The target was methionine--tRNA ligase from Archaea.

Target sequence: MELYDVSEFWKFDMRVGKVIKAEKLKRTRKLIKLVVDFGKETRTIVTGIADQYNPKDLEGKKFIFVLNLKPKEFSGVKSEGMLIVAEEENGKVYLLPVPEEVPVGTKVW

Starting minibinder sequence: GEEVEEAVAEALRNPDLAAEILERAGIRLRFADERYGSDEFSPDQQRFLLRQAAPAFADLLREVLRRS

Predicted structure:
């Protein structure tokens, strides 16, 4: 087991974002494009859970996202973060909706 | 029922209990992005998220506790 400095333990920038628009990407089986409001900025984020969730299951809700990742393109869409979910060993995905009273952009240390 | 809701409330107040419940159910936090595969958070990162964002876990804990 490799040991790490405590500062490396929390290197991810995790924040609460509100999904203001969600759209399944055409010609893909699992990709949903999210437009996510973080207060001071809005980002496009692509997630791969369309096989278990419709875009409307995400739209208008708040979730936890990781923001300090290198952007990557999926079907011509630049993704600037990642949605955090829970997953069972059988592959079942659970969403982790944050209550509406939590302000967008709230940092999750 | 009422017993399940009480168990959920107890778990939300106690991150160590919540983490044990999820671990026994085989449930792990992960990134929902195909570019990084199935990378998982460490047990300590899961406990941290449970402490900082416990309300986000209420529906998940309810589902797990109801089926057990």
């Amino acid at each position: 087991m490799e040991l790490y400095d405590v500062s490396e333990f929390w290197k991810f920038d995790m924040r609460v974002g509100k999904v203001i628009k969600a759209e399944k990407l055409k010609r893909t089986r699992k990709l949903i494009k999210l437009v996510v409001d973080f207060g001071k900025e809005t980002r496009t984020i692509v997630t791969g859970i369309a096989d278990q969730y419709n875009p409307k299951d995400l739209e208008g809700k708040k979730f936890i996202f990781v923001l300090n990742l290198k952007p990557k393109e999926f079907s011509g869409v630049k993704s600037e973060g990642m949605l955090i979910v829970a997953e069972e060993e059988n592959g079942k995905v659970y969403l982790l909706p944050v209550p509406e009273e939590v302000p967008v952009g709230t940092k999750v240390w | 029922g009422e017993e399940v809701e009480e168990a959920v409330a107890e778990a939300l107040r106690n991150p160590d209990l919540a983490a044990e419940i999820l671990e026994r159910a085989g449930i792990r936090l992960r990134f929902a992005d195909e570019r990084y595969g199935s990378d998982e958070f460490s047990p300590d990162q899961q406990r941290f998220l449970l402490r900082q964002a416990a309300p986000a876990f209420a529906d998940l804990l309810r589902e797990v506790l109801r089926r057990s």

Every structure and outcome here reflects a computational prediction of the interface, and none was measured at the bench.

The first mutant changed E to A at position 10 of the binder, and computed binding went down. The edit removed a charge from helix 1, but neither the starting design nor the mutant could be placed reliably on the target, so no contact explained the drop. The starting design remained the parent.

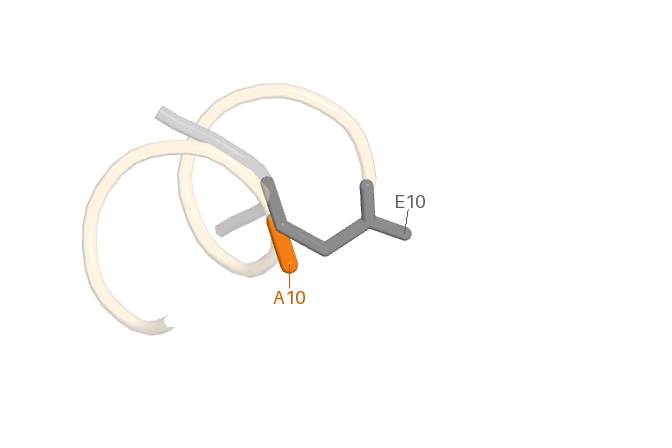
E to A at position 10, with no target residue near enough to draw; close-ups show the old side chain in gray, the new one in orange and target residues in blue. Throughout, dashed lines are the polar contacts of just the one model drawn; the text follows the consensus of the predictions, so the two can differ.

Next came D to Y at position 44, A to L at position 56 and R to W at position 67. The modelled interface deteriorated. These edits added hydrophobic bulk to helices 3 and 4, yet the binder still found no definite site, leaving no contacts to interpret. None was kept.

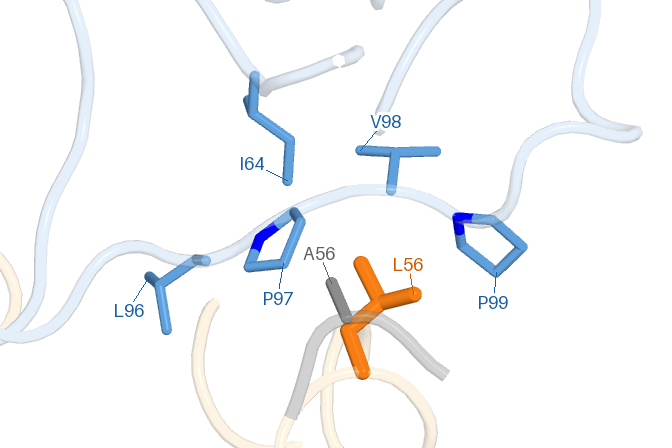
A to L at position 56, with target I64, L96, P97, V98 and P99.

With P to Y at position 55, the modelled interface improved greatly. The previously unsettled binder now docked, with Y55 in helix 4 resting against target V98, P99 and V102. An aromatic ring suits such a nonpolar loop patch, and replacing proline may also have eased the local backbone. This mutant became the parent.

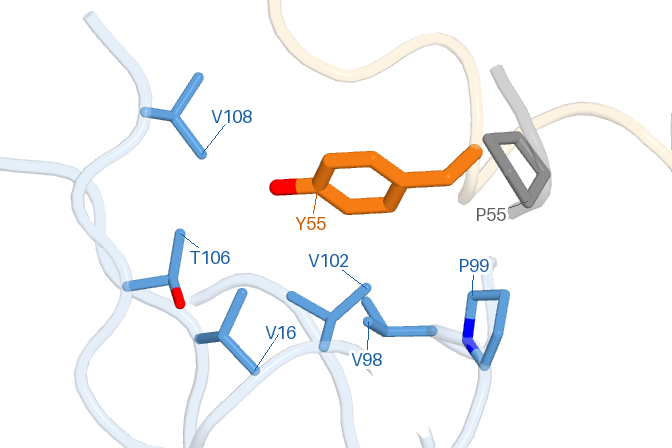
P to Y at position 55, among target V16, V98, P99, V102, T106 and V108.

Changing I to Q at position 27 sent computed binding sharply down. In the parent, I27 on the binder's strand lay against target E88; with glutamine, the binder lost its defined placement. Isoleucine favors strand geometry and can cover the carbon stem of a glutamate, and a flexible, polar residue probably did both less well. I27 stayed.

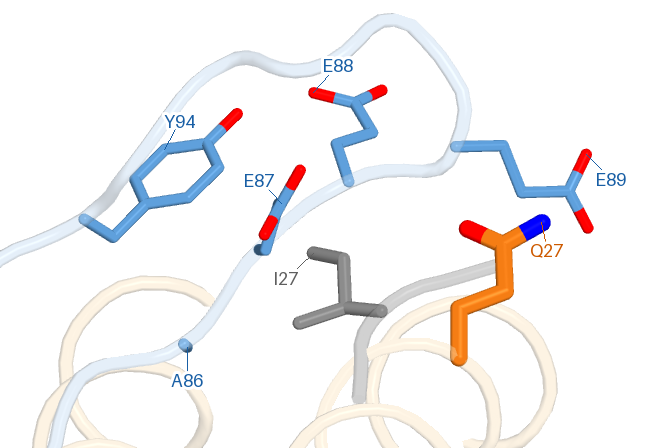
I to Q at position 27, overlaid on the parent's pose beside target A86, E87, E88, E89 and Y94.

The next mutant combined E to A at position 10, F to L at position 41 and Q to K at position 52, and computed binding went up. Position 10 made no lasting contact either way. Loop residue F41 had touched target F12 and I84, whereas L41 engaged neither, and binder L49 now reached I84. In helix 3, K52 lay against target W109 as Q52 had, possibly adding a cation–π attraction. No single edit could take the credit, and all three entered the parent, including the alanine that had lost ground earlier.

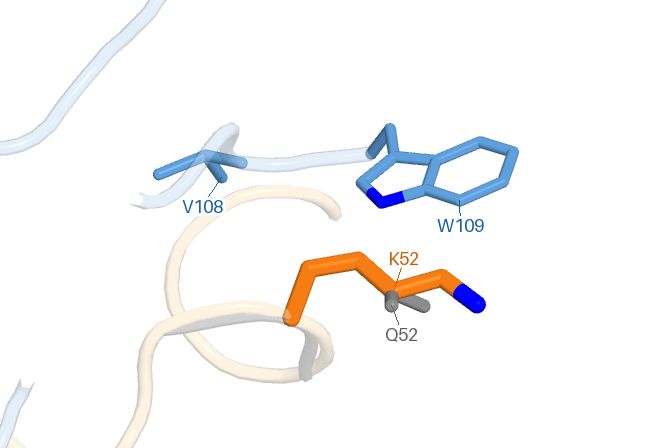
Q to K at position 52, beside target V108 and W109.

After I to D at position 27 and E to W at position 63, the modelled interface deteriorated severely. Binder I27 had leaned on target E88, and E63 in helix 4 had grazed target Y94, but the mutant had no dependable docking. Aspartate is a poor strand former and could repel the target's nearby glutamates. That fitted the glutamine result, although the tryptophan may have contributed. Both edits were dropped.

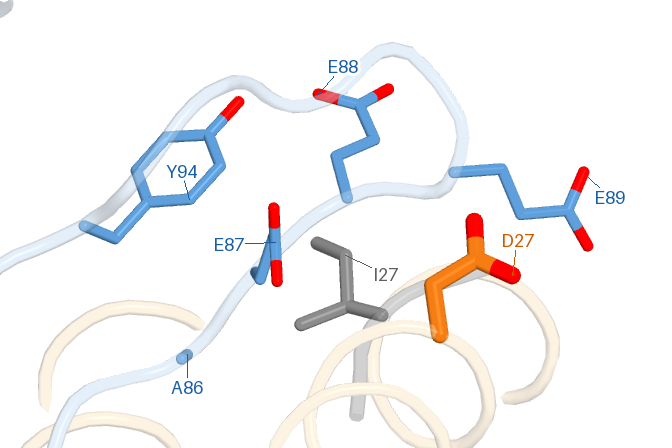
I to D at position 27, overlaid on the parent's pose near target E87, E88, E89 and Y94.

R to V at position 30, R to K at position 51 and A to Q at position 53 together brought computed binding far down. In the parent, strand residue R30 had paired its backbone with target V85 and formed a salt bridge with target E87. Binder R51 had hydrogen-bonded to target Y4, and binder A53 had sat against target V108. The mutant could not be positioned with confidence and was discarded. Valine cannot make that salt bridge, but lysine's shorter reach or glutamine's polarity could also have mattered.

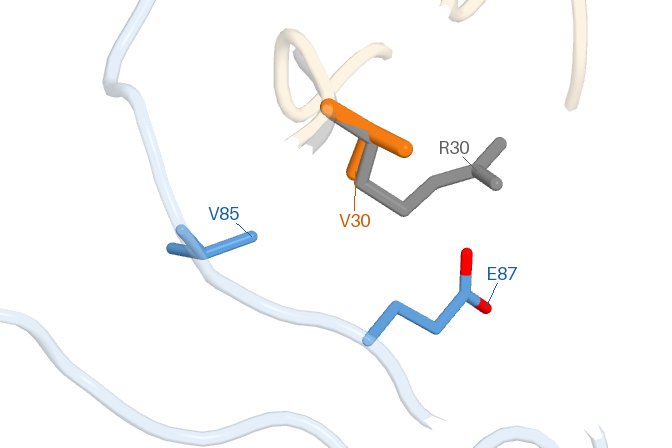
R to V at position 30, facing target V85 and E87.

On its own, R to Q at position 67 made the modelled interface deteriorate markedly. From the end of helix 4, R67 had formed a salt bridge with target E88 and a hydrogen bond to target Y94. The shorter, neutral Q67 held neither, and a new contact between binder L49 and target I64 evidently did not compensate. The arginine, which probably fastened this end of the helix, was retained.

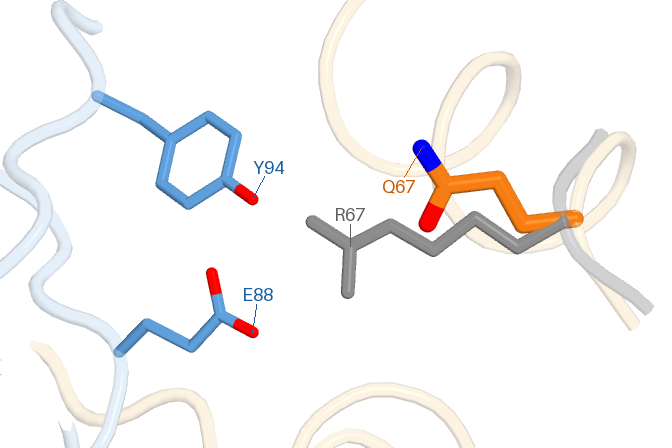
R to Q at position 67, with target E88 and Y94.

When L to Q at position 29 was paired with Y to F at position 36, computed binding went down steeply. Binder L29 had covered target A86 from the strand, and loop residue Y36 had rested on target K30; the mutant's placement was uncertain. An amide against a nonpolar alanine seemed the likelier problem, though the loss of the tyrosine hydroxyl was not tested separately. The parent stood.

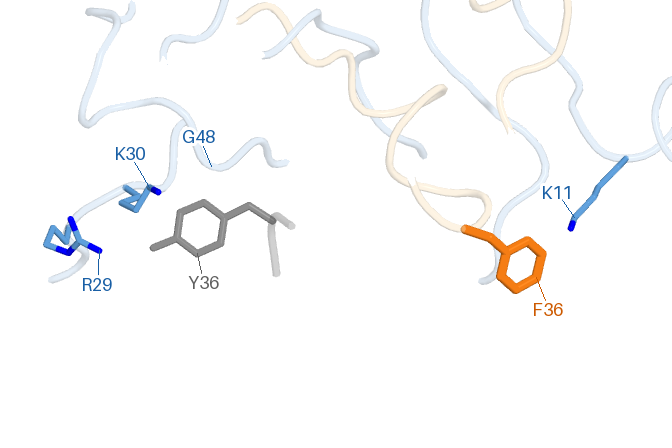
Y to F at position 36, overlaid on the parent's pose with target K11, R29, K30 and G48.

The single edit D to I at position 33 caused a large deterioration in the modelled interface. D33, in the loop after the binder's strand, had lain against target M82. Isoleucine might seem a natural partner for methionine, yet the binder no longer settled on the target. Perhaps the loop depended on aspartate's charge or its ease in forming turns; the contact alone did not explain the result. D33 was kept.

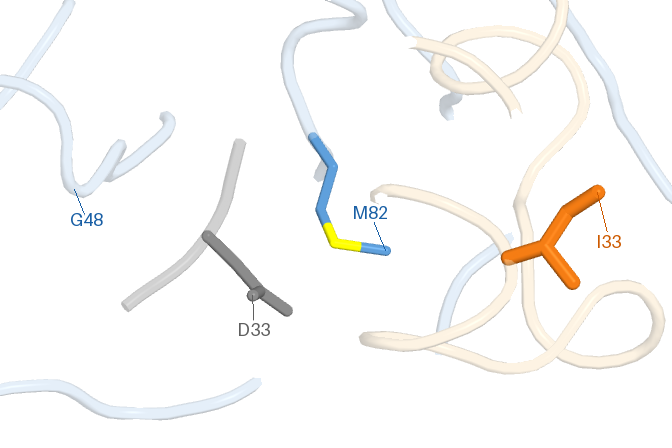
D to I at position 33, overlaid on the parent's pose next to target G48 and M82.

Another mutant carried A to I at position 25, R to Y at position 30 and D to L at position 33. Computed binding went far down, and no clear binding mode remained. A25 in helix 2 had only brushed target E88, whereas binder R30 had paired with the charge of target E87 and binder D33 had met target M82. Losing either charged residue was a plausible cause, and the parent was left unchanged.

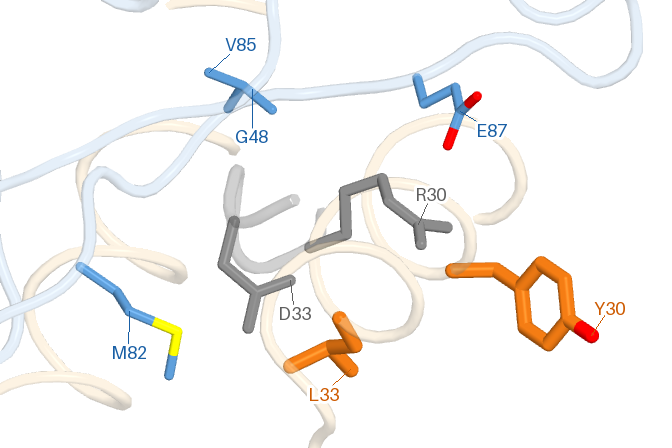
R to Y at position 30 and D to L at position 33, overlaid on the parent's pose with target G48, M82, V85 and E87.

D to I at position 33 then returned alongside R to E at position 35 and R to E at position 47, and the modelled interface deteriorated heavily. Loop residue R35 had made glancing contact with target K72, while R47 in helix 3 had no regular partner. The mutant did not dock convincingly and was set aside. Since I33 alone had done as much, the result showed only that the charge reversals could not rescue it.

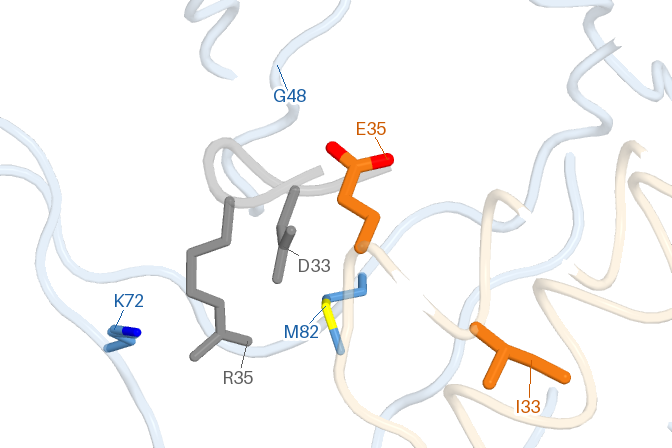
R to E at position 35 and D to I at position 33, overlaid on the parent's pose with target G48, K72 and M82.

With K to L at position 52, computed binding went down a long way. Binder K52 had stretched along target W109, and with leucine the complex became ill-defined. Both glutamine and lysine had supported this contact, which suggested that the site suited an unbranched stem against the ring and a polar tip that could stay solvated. The lysine remained.

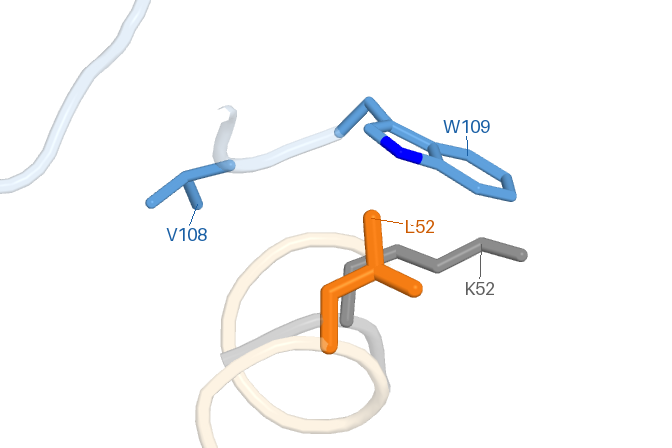
K to L at position 52, beside target V108 and W109.

E to R at position 6 came with Y to P at position 36, and the modelled interface improved. Position 6, in helix 1, had no persistent contact before or after, and P36 gave up the tyrosine's contact with target K30, so the contacts did not account for the gain. Proline may have stiffened the loop, or the charge reversal may have helped at a distance. Both edits passed into the parent.

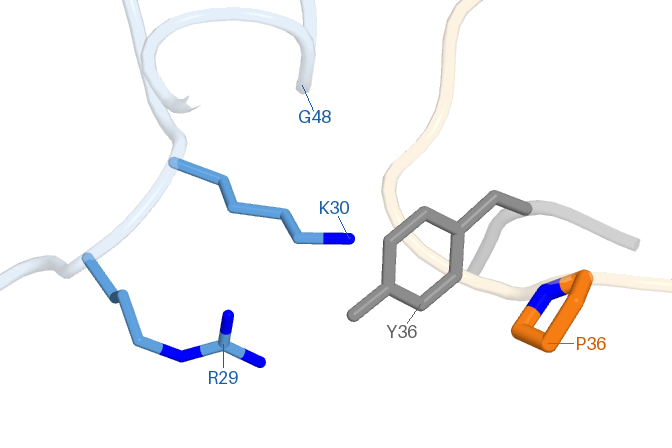
Y to P at position 36, near target R29, K30 and G48.

A to R at position 7, R to P at position 35 and D to G at position 39 left computed binding about level. Positions 7 and 39 remained without a regular partner, while P35 skimmed target F74, where the parent's arginine had held no contact. Binder D33 gained a salt bridge with target K72, and binder Q45 met target F12. These additions brought no net benefit, and the edits were not adopted.

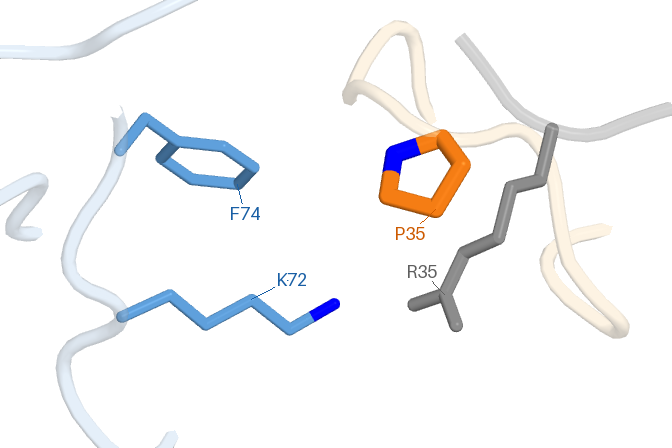
R to P at position 35, with target K72 and F74.

Following D to A at position 33 and A to F at position 53, the modelled interface deteriorated sharply. Binder A33 still touched target M82. F53, in the loop between helices 3 and 4, reached target V16, I64 and K107 as well as the V108 that alanine had covered. Binder Q45 also picked up target F9, and binder E63 engaged target K92 and Y94, but binder F48 came away from target M14. The larger ring may have wedged helix 3 out of place, or the missing aspartate may again have been responsible. Neither edit was kept.

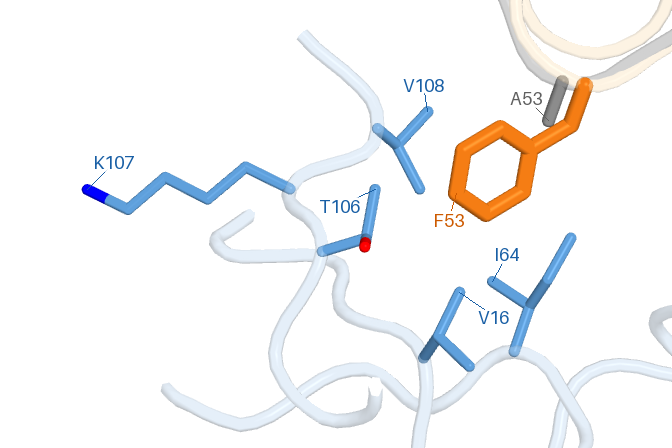
A to F at position 53, among target V16, I64, T106, K107 and V108.

Changing R to A at position 66 left the modelled interface about as good as before. Neither side chain at this helix 4 position held the target, in contrast to neighboring R67. Binder E63 gained a salt bridge with target K92 and closer contact with target Y94, without evident benefit, so the parent stayed.

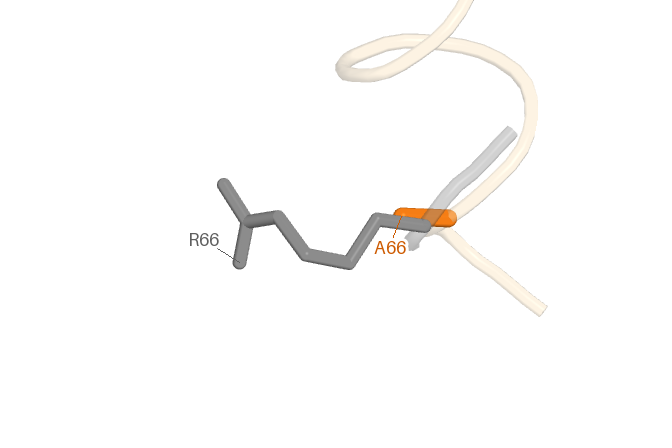
R to A at position 66, with no target residue close enough to show.

The best design overall was therefore the parent carrying R6, A10, P36, L41, K52 and Y55, with a confidently modelled interface and computed binding far above that of the start.

Its sequence was: GEEVERAVAAALRNPDLAAEILERAGIRLRFADERPGSDELSPDQQRFLLRKAAYAFADLLREVLRRS

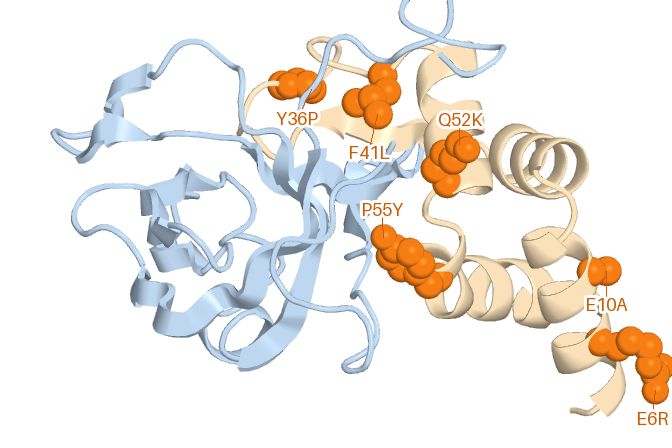
The whole final complex, with the target in pale blue, the binder in pale orange and side chains that differ from the start as orange spheres.

Against this target, the predictions favored a binder strand whose backbone, together with flanking G26 and A32, paired with target L83, V85, E87 and E89. That strand offered nonpolar I27 and L29, an aromatic F31 against target F12, V66, M82 and I84, and a positive R30 facing target E87. The helices covered the neighboring hydrophobic surface: binder F48 and L49 lay around target M14, and binder A56, F57 and L60 around target L96. The clearest single gain came from tyrosine at binder position 55, against target V98, P99 and V102.

The predictions also favored specific polar residues on the binder: aspartate at 33, a long, polar-tipped side chain at 52 beside target W109, and arginine at 67 reaching target E88 and Y94. They argued against polar replacements at 27, branched hydrophobic ones at 33 or 52, and a shorter, neutral residue at 67. Replacing L29 or R30, or enlarging A53, also looked risky, though those edits were only seen in combination. Extra contacts or added hydrophobic bulk were no guarantee of higher computed binding.